Interviewer: The target is a DNA-binding MarR family transcriptional regulator from Novosphingobium: MASDAAPPATIEALEAQLSYLINRLASHGQSRLGAMLKQSGASLIVLRTLSVLHIEGGLTINEIAERTFSEQSKASRTIDSMVAAGLVERHTPDNDLRRREVVLTQAGRKLLLDCWPQMELFNALVCKGISEEDLATTRRVLMAMTANLRP

The starting minibinder is: SDDEELREEREYLIEALETLERAMPDYEEKLAERARRIENGEDFYTEEDEDLEDDYFAIVFIARGHRNRIAEIDRELERNR

A model of the two together, with the target as the first chain:
């Protein structure tokens, strides 16, 4: 495609680029999910943090930042807010007294479970009218695109 | 007395709760406008939107904690009558 050096000529062509489509989908999805979670009292970043702690147990701030793709300062502020809300607590494991972990409280686990039906509704909304074959292809392609961006 | 300390704490919590509740409508208005703009394709969801949501969440949860503590104090003062 030797003629593809020029920028798109129309807004429609720009918006049809895969990178633009992925960004628009992510933007709309994050906004919609945030609105759906409002009555449960969770922000999107809080939900991500609860999810990784549920899966992996106790994590340090650095590990949470890595798992949630957040800067350490953002992760630290989020954890401070979640401690104040009673959703997580700081813990020093018996087998490593230098490790400062964040762990879920019972309230944090409950909030994650209360939010999960909204997560299921959101996923159903996004996938509405799309065949299982197309969804399977989409997952494979998105994973391949993500792999292409690794160093 | 213990009851006087509870009444002083209650007064503080009521003032703190009122301050938090006064802030909520401004956050709610900003969140609603951001959602409208993003849905209409006028803007993208950004880290600033995440920060706004997280700030609102903290206000809501702290306010719930104050309401719960006020209710606990009221039950304690009733028991001591």
């Amino acid at each position: 495609m030797a003629s593809d050096a020029a920028p798109p000529a129309t807004i429609e062509a720009l918006e049809a680029q895969l990178s633009y489509l992925i960004n628009r989908l992510a933007s709309h999805g994050q906004s919609r999910l945030g609105a759906m979670l409002k009555q449960s009292g969770a922000s999107l970043i809080v939900l991500r943090t609860l999810s990784v702690l549920h899966i992996e147990g106790g994590l340090t701030i650095n590990e949470i930042a890595e798992r949630t793709f957040s800067e350490q300062s953002k992760a630290s502020r989020t954890i401070d807010s979640m401690v104040a809300a009673g959703l997580v607590e700081r813990h020093t494991p018996d087998n490593d007294l230098r490790r400062r972990e964040v762990v879920l409280t019972q309230a944090g686990r409950k909030l994650l479970l209360d939010c999960w039906p909204q997560m299921e509704l959101f996923n159903a909304l996004v996938c509405k009218g799309i065949s299982e074959e197309d969804l399977a292809t989409t997952r494979r392609v998105l994973m391949a695109m993500t792999a292409n961006l690794r160093p | 007395s213990d009851d006087e300390e509870l009444r002083e704490e209650r007064e503080y919590l009521i003032e703190a709760l009122e301050t938090l509740e006064r802030a909520m409508p401004d956050y709610e208005e900003k969140l609603a406008e951001r959602a409208r703009r993003i849905e209409n394709g006028e803007d993208f969801y950004t880290e600033e939107d995440e920060d706004l949501e997280d700030d609102y969440f903290a206000i809501v949860f702290i306010a719930r904690g104050h309401r719960n503590r006020i209710a606990e104090i009221d039950r304690e003062l009733e028991r001591n009558r």

Where do they meet?

Designer: The binder's loop, including Phe44 and Tyr45, lies along the target helix running from Tyr20 to Ser31. Its second helix brings Phe57 and Phe61 to a largely nonpolar patch around target Gly41, Ala42, Val46, Ala85 and Leu87. Every structure and outcome here is a prediction, with no affinity measurement behind it.

Interviewer: What does Tyr45His do?

Designer: Binder Tyr45 hydrogen-bonds through the backbone to target Ser27 and rests against Ser27, Gln30 and Ser31. The mutant scores far below the starting design and has no reliable docking position. The smaller, more polar ring probably covers that helix face less well.

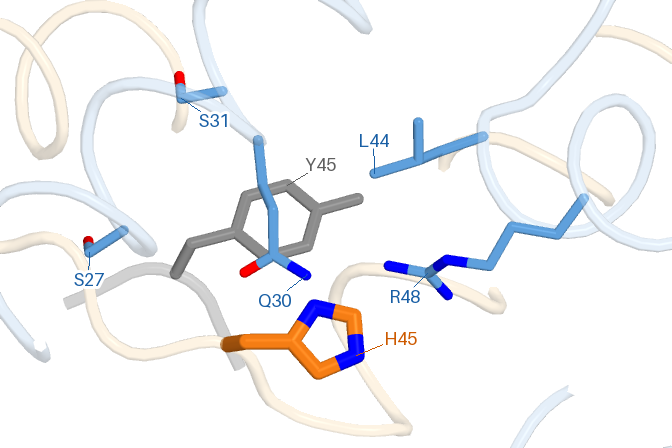
Tyr45His overlaid on the starting pose near target Ser27, Gln30 and Ser31, with the old side chain gray, the new one orange and target residues blue. Throughout, dashed lines are the polar contacts of just the one model drawn; some don't hold up in repeat predictions, and the text doesn't count them.

Interviewer: And Phe61Tyr + Arg64Gln?

Designer: In the binder's second helix, Phe61 contacts target Ala85 and Leu87, while Arg64 grazes Ser40 and Gly41. The calculation favors the pair, making this the incumbent, the best design so far and the base for further swaps. Tyr61 hydrogen-bonds to the target's Gly41 backbone and adds contacts with Val46, Ser81 and Met82. Gln64 only brushes Ala85. A hydroxyl anchoring the ring is a plausible explanation, though neither swap is tested alone.

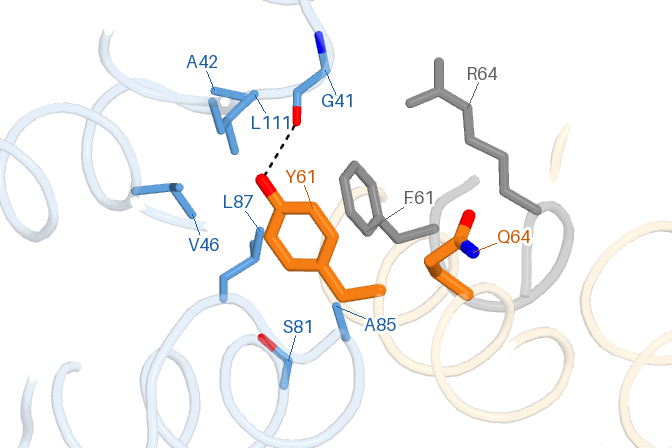
Phe61Tyr + Arg64Gln among target Gly41, Val46, Ser81, Ala85 and Leu87.

Interviewer: What about Ile62Phe next door?

Designer: Binder Ile62 hardly reaches target Ala84. The predicted effect is positive, and the swap is kept. Phe62 lies against target Asp80, Ser81 and Ala84, so the longer, flat side chain seems to cover surface that isoleucine leaves open.

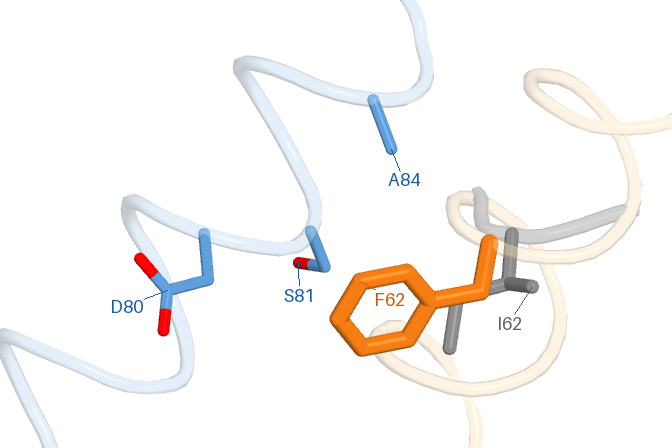
Ile62Phe beside target Asp80, Ser81 and Ala84.

Interviewer: How does Glu50Lys fare?

Designer: Glu50, in the binder's second helix, forms a salt bridge with target Arg48. The reversal is predicted to be strongly deleterious, leaving the binder's placement uncertain. A positive charge near that arginine would likely be repelled.

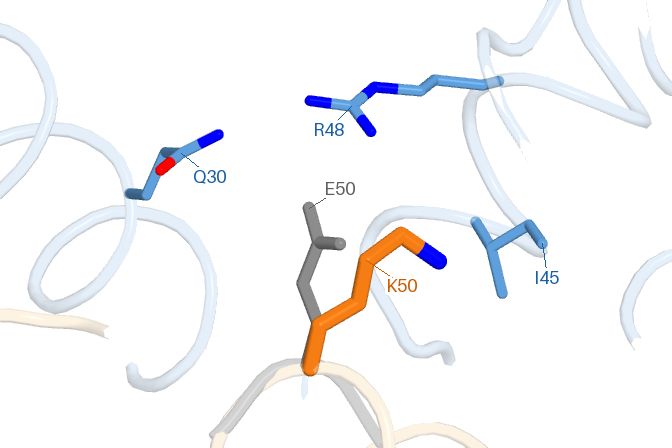
Glu50Lys overlaid on the incumbent's pose near target Gln30, Ile45 and Arg48.

Interviewer: Take Asp54Asn + Phe57Leu + Ala58Arg.

Designer: Along the same binder helix, Asp54 contacts target Ile45, Phe57 covers Lys38, Gly41, Ala42 and Ser43, and Ala58 skims Arg77 and Ser81. The calculation heavily disfavors the trio, and no dependable complex emerges. Losing a charge, losing a ring or adding bulk could each be responsible.

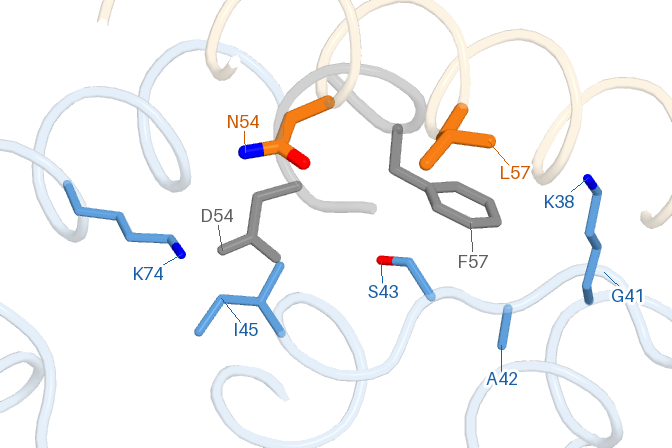
Phe57Leu and Asp54Asn near target Lys38, Gly41, Ala42, Ser43, Ile45 and Lys74.

Interviewer: In the first helix, what does Ala35Tyr do?

Designer: Binder Ala35 only just meets target Ser31. The swap is expected to enhance affinity and joins the incumbent. Tyr35 spreads over the target's Ser31, Gly34 and Ala35, small residues that probably leave room for a ring to lie close to the helix.

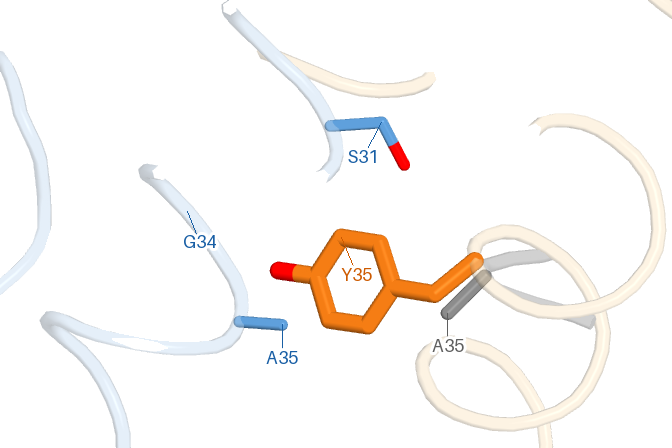
Binder Ala35Tyr against target Ser31, Gly34 and Ala35.

Interviewer: And Ala58Val?

Designer: Binder Ala58 makes glancing contact with target Ser81. This mutant scores far below the incumbent. Val58 presses more fully on Ser81, so added contact is no guarantee of a gain. A branched side chain may crowd this spot, and valine also suits helices less than alanine does.

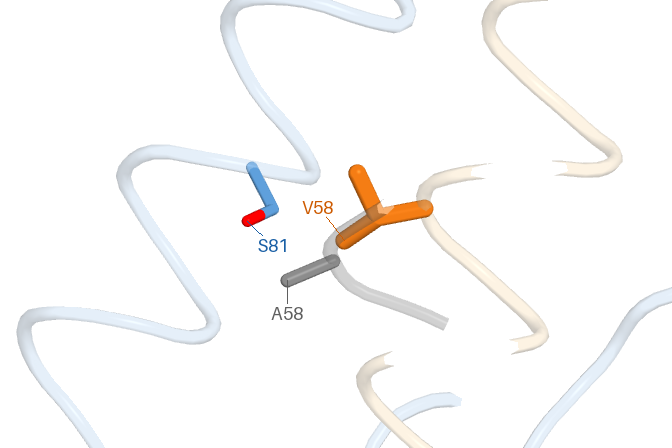
Ala58Val beside target Ser81.

Interviewer: What happens with Ile38Arg + Phe57Met?

Designer: Ile38, in the binder's first helix, contacts target Ser31 and has a backbone hydrogen bond to His28. Phe57 covers the target's Lys38 and Gly41 to Ser43. The predicted effect is sharply negative, with no trustworthy binding arrangement. Arginine brings positive charge toward an already basic helix and methionine lacks a flat face, but their shares cannot be separated.

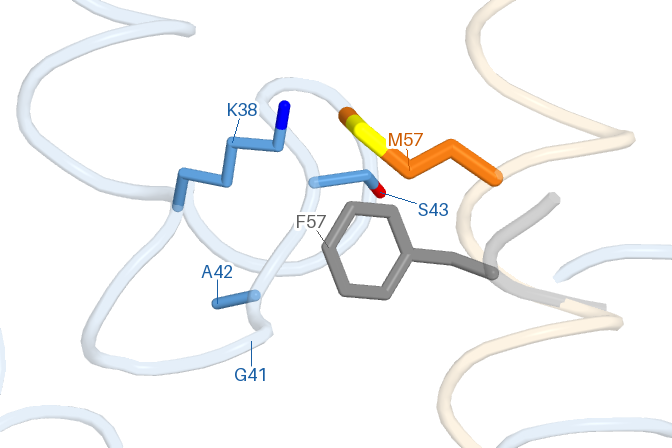
Phe57Met near target Lys38, Gly41, Ala42 and Ser43.

Interviewer: What about Asp43Pro in the loop?

Designer: Binder Asp43 by now only brushes target Ser27. Proline is strongly disfavored by the calculation, and the docking becomes unreliable. So faint a contact doesn't explain that. Proline restricts the backbone and may distort the loop carrying binder Phe44 and Tyr45.

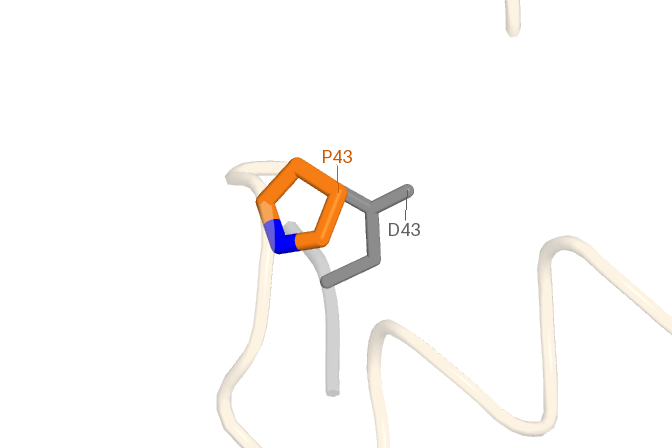
Asp43Pro, with no target residue close enough to be drawn.

Interviewer: And Phe57Asn by itself?

Designer: That replaces the binder ring lying over target Lys38, Gly41, Ala42 and Ser43. It is expected to reduce affinity greatly, and no convincing complex is found. This swap isolates position 57, suggesting that a short polar amide cannot supply the broad nonpolar cover this patch needs.

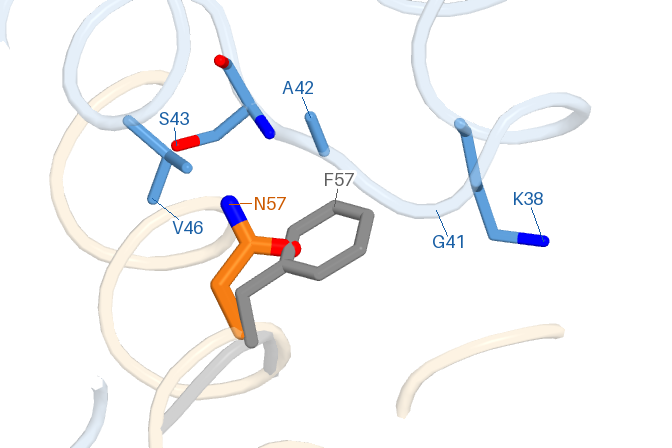
Phe57Asn overlaid on the incumbent's pose near target Lys38, Gly41, Ala42, Ser43 and Val46.

Interviewer: How about Gly65Val?

Designer: Gly65, in the binder's second helix, lightly touches target Ala84 and Ala85. Valine is predicted to be highly deleterious. Its own contacts stay just as light, but binder Phe57 shifts from target Lys38 and Ser43 toward Val46 and Leu87, and Tyr61 loses Val46. The extra bulk may nudge the helix out of its seat.

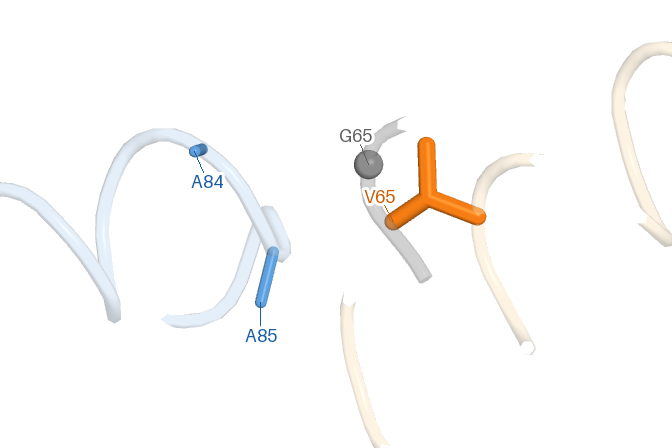
Gly65Val beside target Ala84 and Ala85.

Interviewer: What does Glu50Gln do?

Designer: In the present incumbent, binder Glu50 has no consistent partner on the target. The swap is predicted to be neutral and is not kept. Gln50 just grazes target Lys74. The negative charge appears dispensable here, so the earlier lysine result may owe more to adding a positive one.

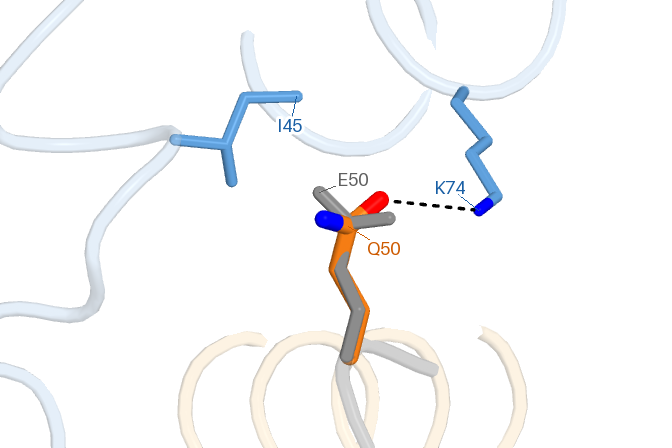
Glu50Gln near target Ile45 and Lys74.

Interviewer: Consider Asp43Pro + Glu50Asp + Tyr61Gln.

Designer: Binder Asp43 skims target Ser27, and Glu50 has no stable contact. Tyr61 bonds to the target's Gly41 backbone amid Val46, Ser81, Met82, Ala85 and Leu87. The mutant scores far below the incumbent, without a credible docked structure. Proline alone already does that, so we learn little about the other swaps.

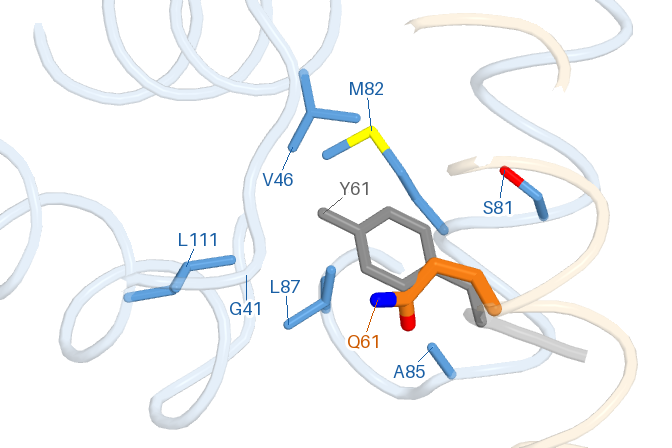
Tyr61Gln among target Gly41, Val46, Ser81, Met82, Ala85 and Leu87.

Interviewer: And Ala58Ser?

Designer: Binder Ala58 still sits at the edge of target Ser81. The mutant scores about level with the incumbent, which stays. Ser58 makes the same faint contact. Taken with valine, this suggests that staying small matters more here than polarity.

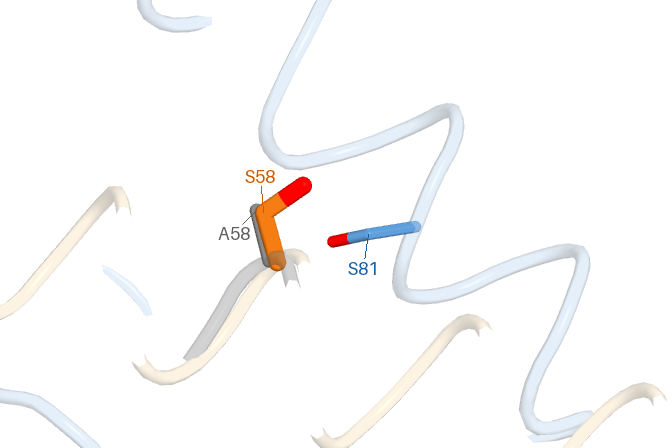
Ala58Ser beside target Ser81.

Interviewer: What of Leu31Ile + Tyr56Arg?

Designer: Binder Leu31 and Tyr56, one from each helix, both lean on target Lys38. The predicted effect is strongly negative. Ile31 loses that contact, Arg56 keeps it, and binder Phe57 comes away from target Lys38, Gly41 and Ala42. New contacts, including a salt bridge from binder Glu28 to Lys38, don't compensate. The pair may disrupt the nonpolar packing around that lysine while putting a like charge beside it.

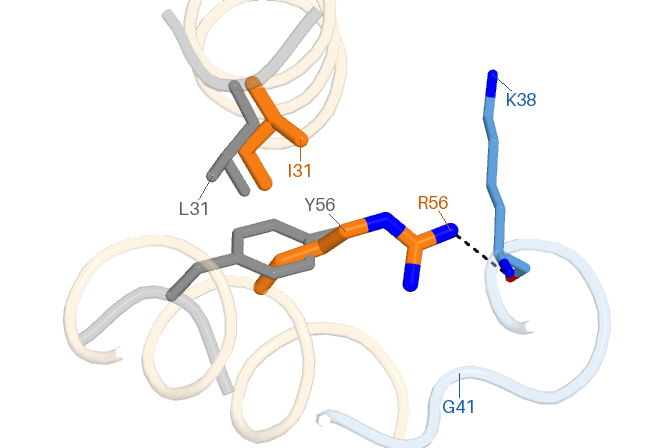
Tyr56Arg and Leu31Ile near target Lys38 and Gly41.

Interviewer: And Phe57Gln + Tyr61Trp + Phe62Lys?

Designer: These binder rings cover, respectively, the target's Lys38 to Ser43 stretch, the pocket between Gly41 and Leu87, and Asp80, Ser81 and Ala84. The calculation disfavors the combination by a wide margin. Gln57 hydrogen-bonds to the target's Gly41 and Ala42 backbone but gives up Lys38 and Ser43. Trp61 retains tyrosine's contacts, while Lys62 holds none steadily. The new hydrogen bonds probably fail to repay the lost packing, though no single swap can be blamed.

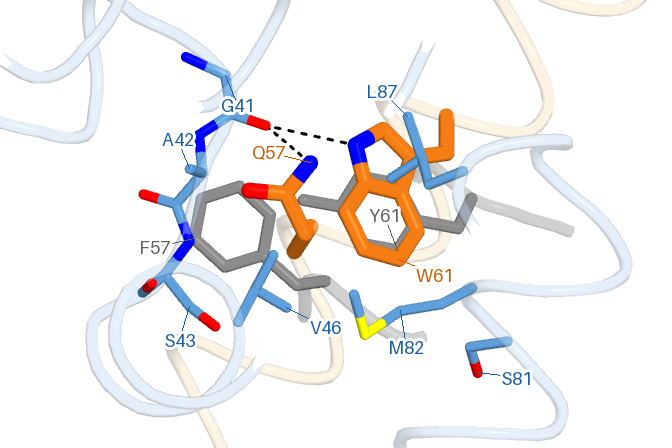
Tyr61Trp and Phe57Gln near target Gly41, Ala42, Ser43, Val46, Met82 and Leu87.

Interviewer: What does Tyr61Lys do alone?

Designer: Binder Tyr61 fills that pocket and bonds to the target's Gly41 backbone. A large reduction in affinity is expected. Lys61 keeps only target Ala85, and binder Phe57 slips off Lys38 and Ser43. A flexible, charged chain seems a poor fit for this mostly nonpolar hollow.

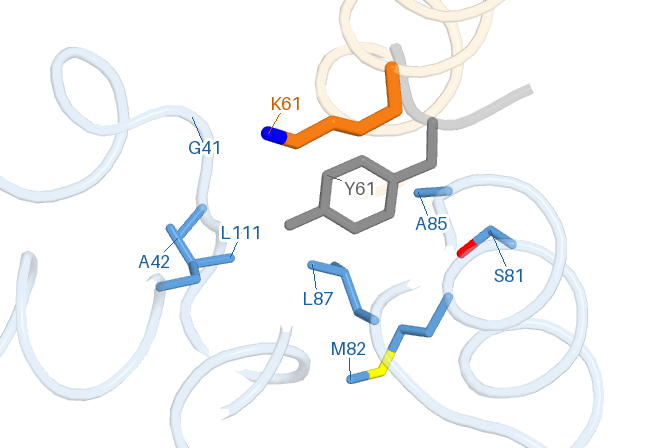
Tyr61Lys among target Gly41, Ser81, Met82, Ala85 and Leu87.

Interviewer: How about Ile38Val + Gly41Asp + Phe44Trp?

Designer: Binder Ile38 contacts target Ser31 and bonds to His28. In the binder's loop, Gly41 grazes target Arg24 and His28, and Phe44 rests on Asn23, Arg24 and Ser27. The set is predicted to be beneficial and becomes the incumbent. Val38 keeps Ser31 but loses the hydrogen bond. Asp41 forms a salt bridge with Arg24 and a hydrogen bond to His28, and Trp44 extends to target Tyr20. Charge pairing and a wider ring could both help, but neither is isolated.

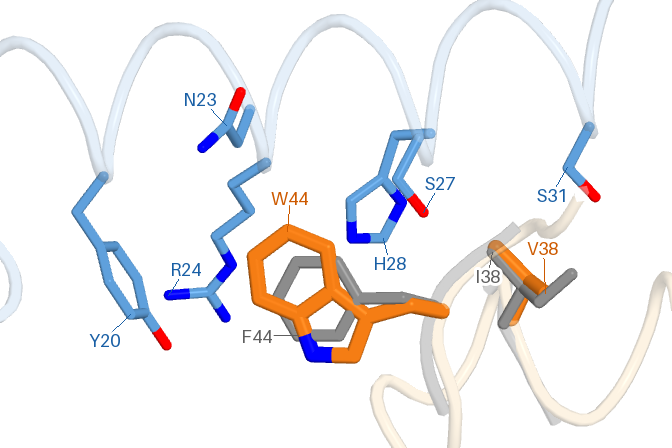
Phe44Trp and Ile38Val along target Tyr20, Asn23, Arg24, Ser27, His28 and Ser31.

Interviewer: And Gln64Ile?

Designer: Binder Gln64 has only slight contact with target Ala85. The calculation shows no clear preference, so glutamine stays. Ile64 sits more firmly on Ala85, while binder Glu47 ends up near the like-charged target Glu71. These may offset each other, or this edge position may simply matter little.

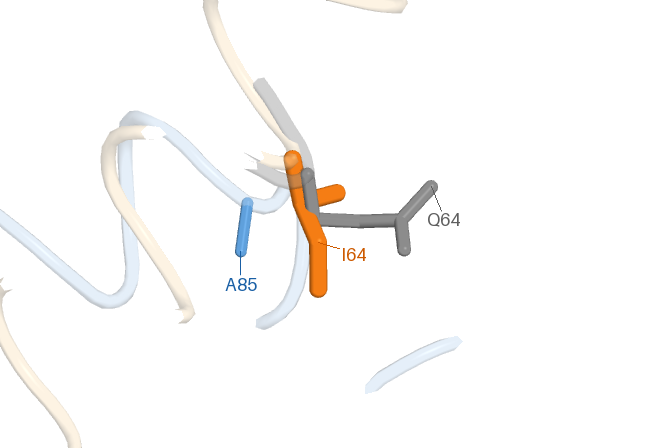
Gln64Ile beside target Ala85.

Interviewer: Which design comes out best overall?

Designer: It carries Ala35Tyr + Ile38Val + Gly41Asp + Phe44Trp + Phe61Tyr + Ile62Phe + Arg64Gln, scores far above the start and has a confidently predicted interface. Its sequence is: SDDEELREEREYLIEALETLERAMPDYEEKLAERYRRVENDEDWYTEEDEDLEDDYFAIVYFAQGHRNRIAEIDRELERNR

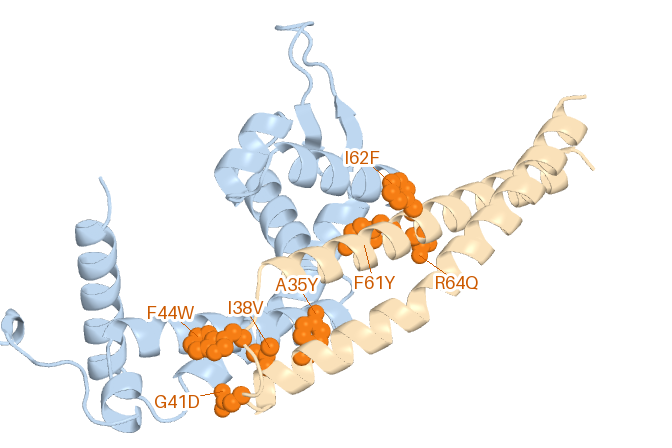
The final complex, with the target pale blue, the binder pale orange and side chains that differ from the start as orange spheres.

Interviewer: So what does this target want from a binder?

Designer: The predictions favor aromatic rings laid over small residues and exposed backbone. Binder Phe57 covers the target's Gly41 to Ser43, Tyr61 fills the neighboring pocket and bonds to Gly41, and Phe62 covers Ser81 and Ala84. Binder Tyr35 and Tyr45 lie on the target helix around Ser31.

With less certainty about each residue's share, they also favor binder Trp44 near target Tyr20, and Leu31 and Tyr56 around target Lys38. Acidic binder residues meet basic target ones in the final model: Asp41 with Arg24, Glu39 with Arg32, and Asp51 and Asp54 with Lys74.

The calculations argue for keeping binder positions 58 and 65 small, and against proline at 43, lysine at 50 or 61, and smaller polar replacements for the rings at 45 and 57.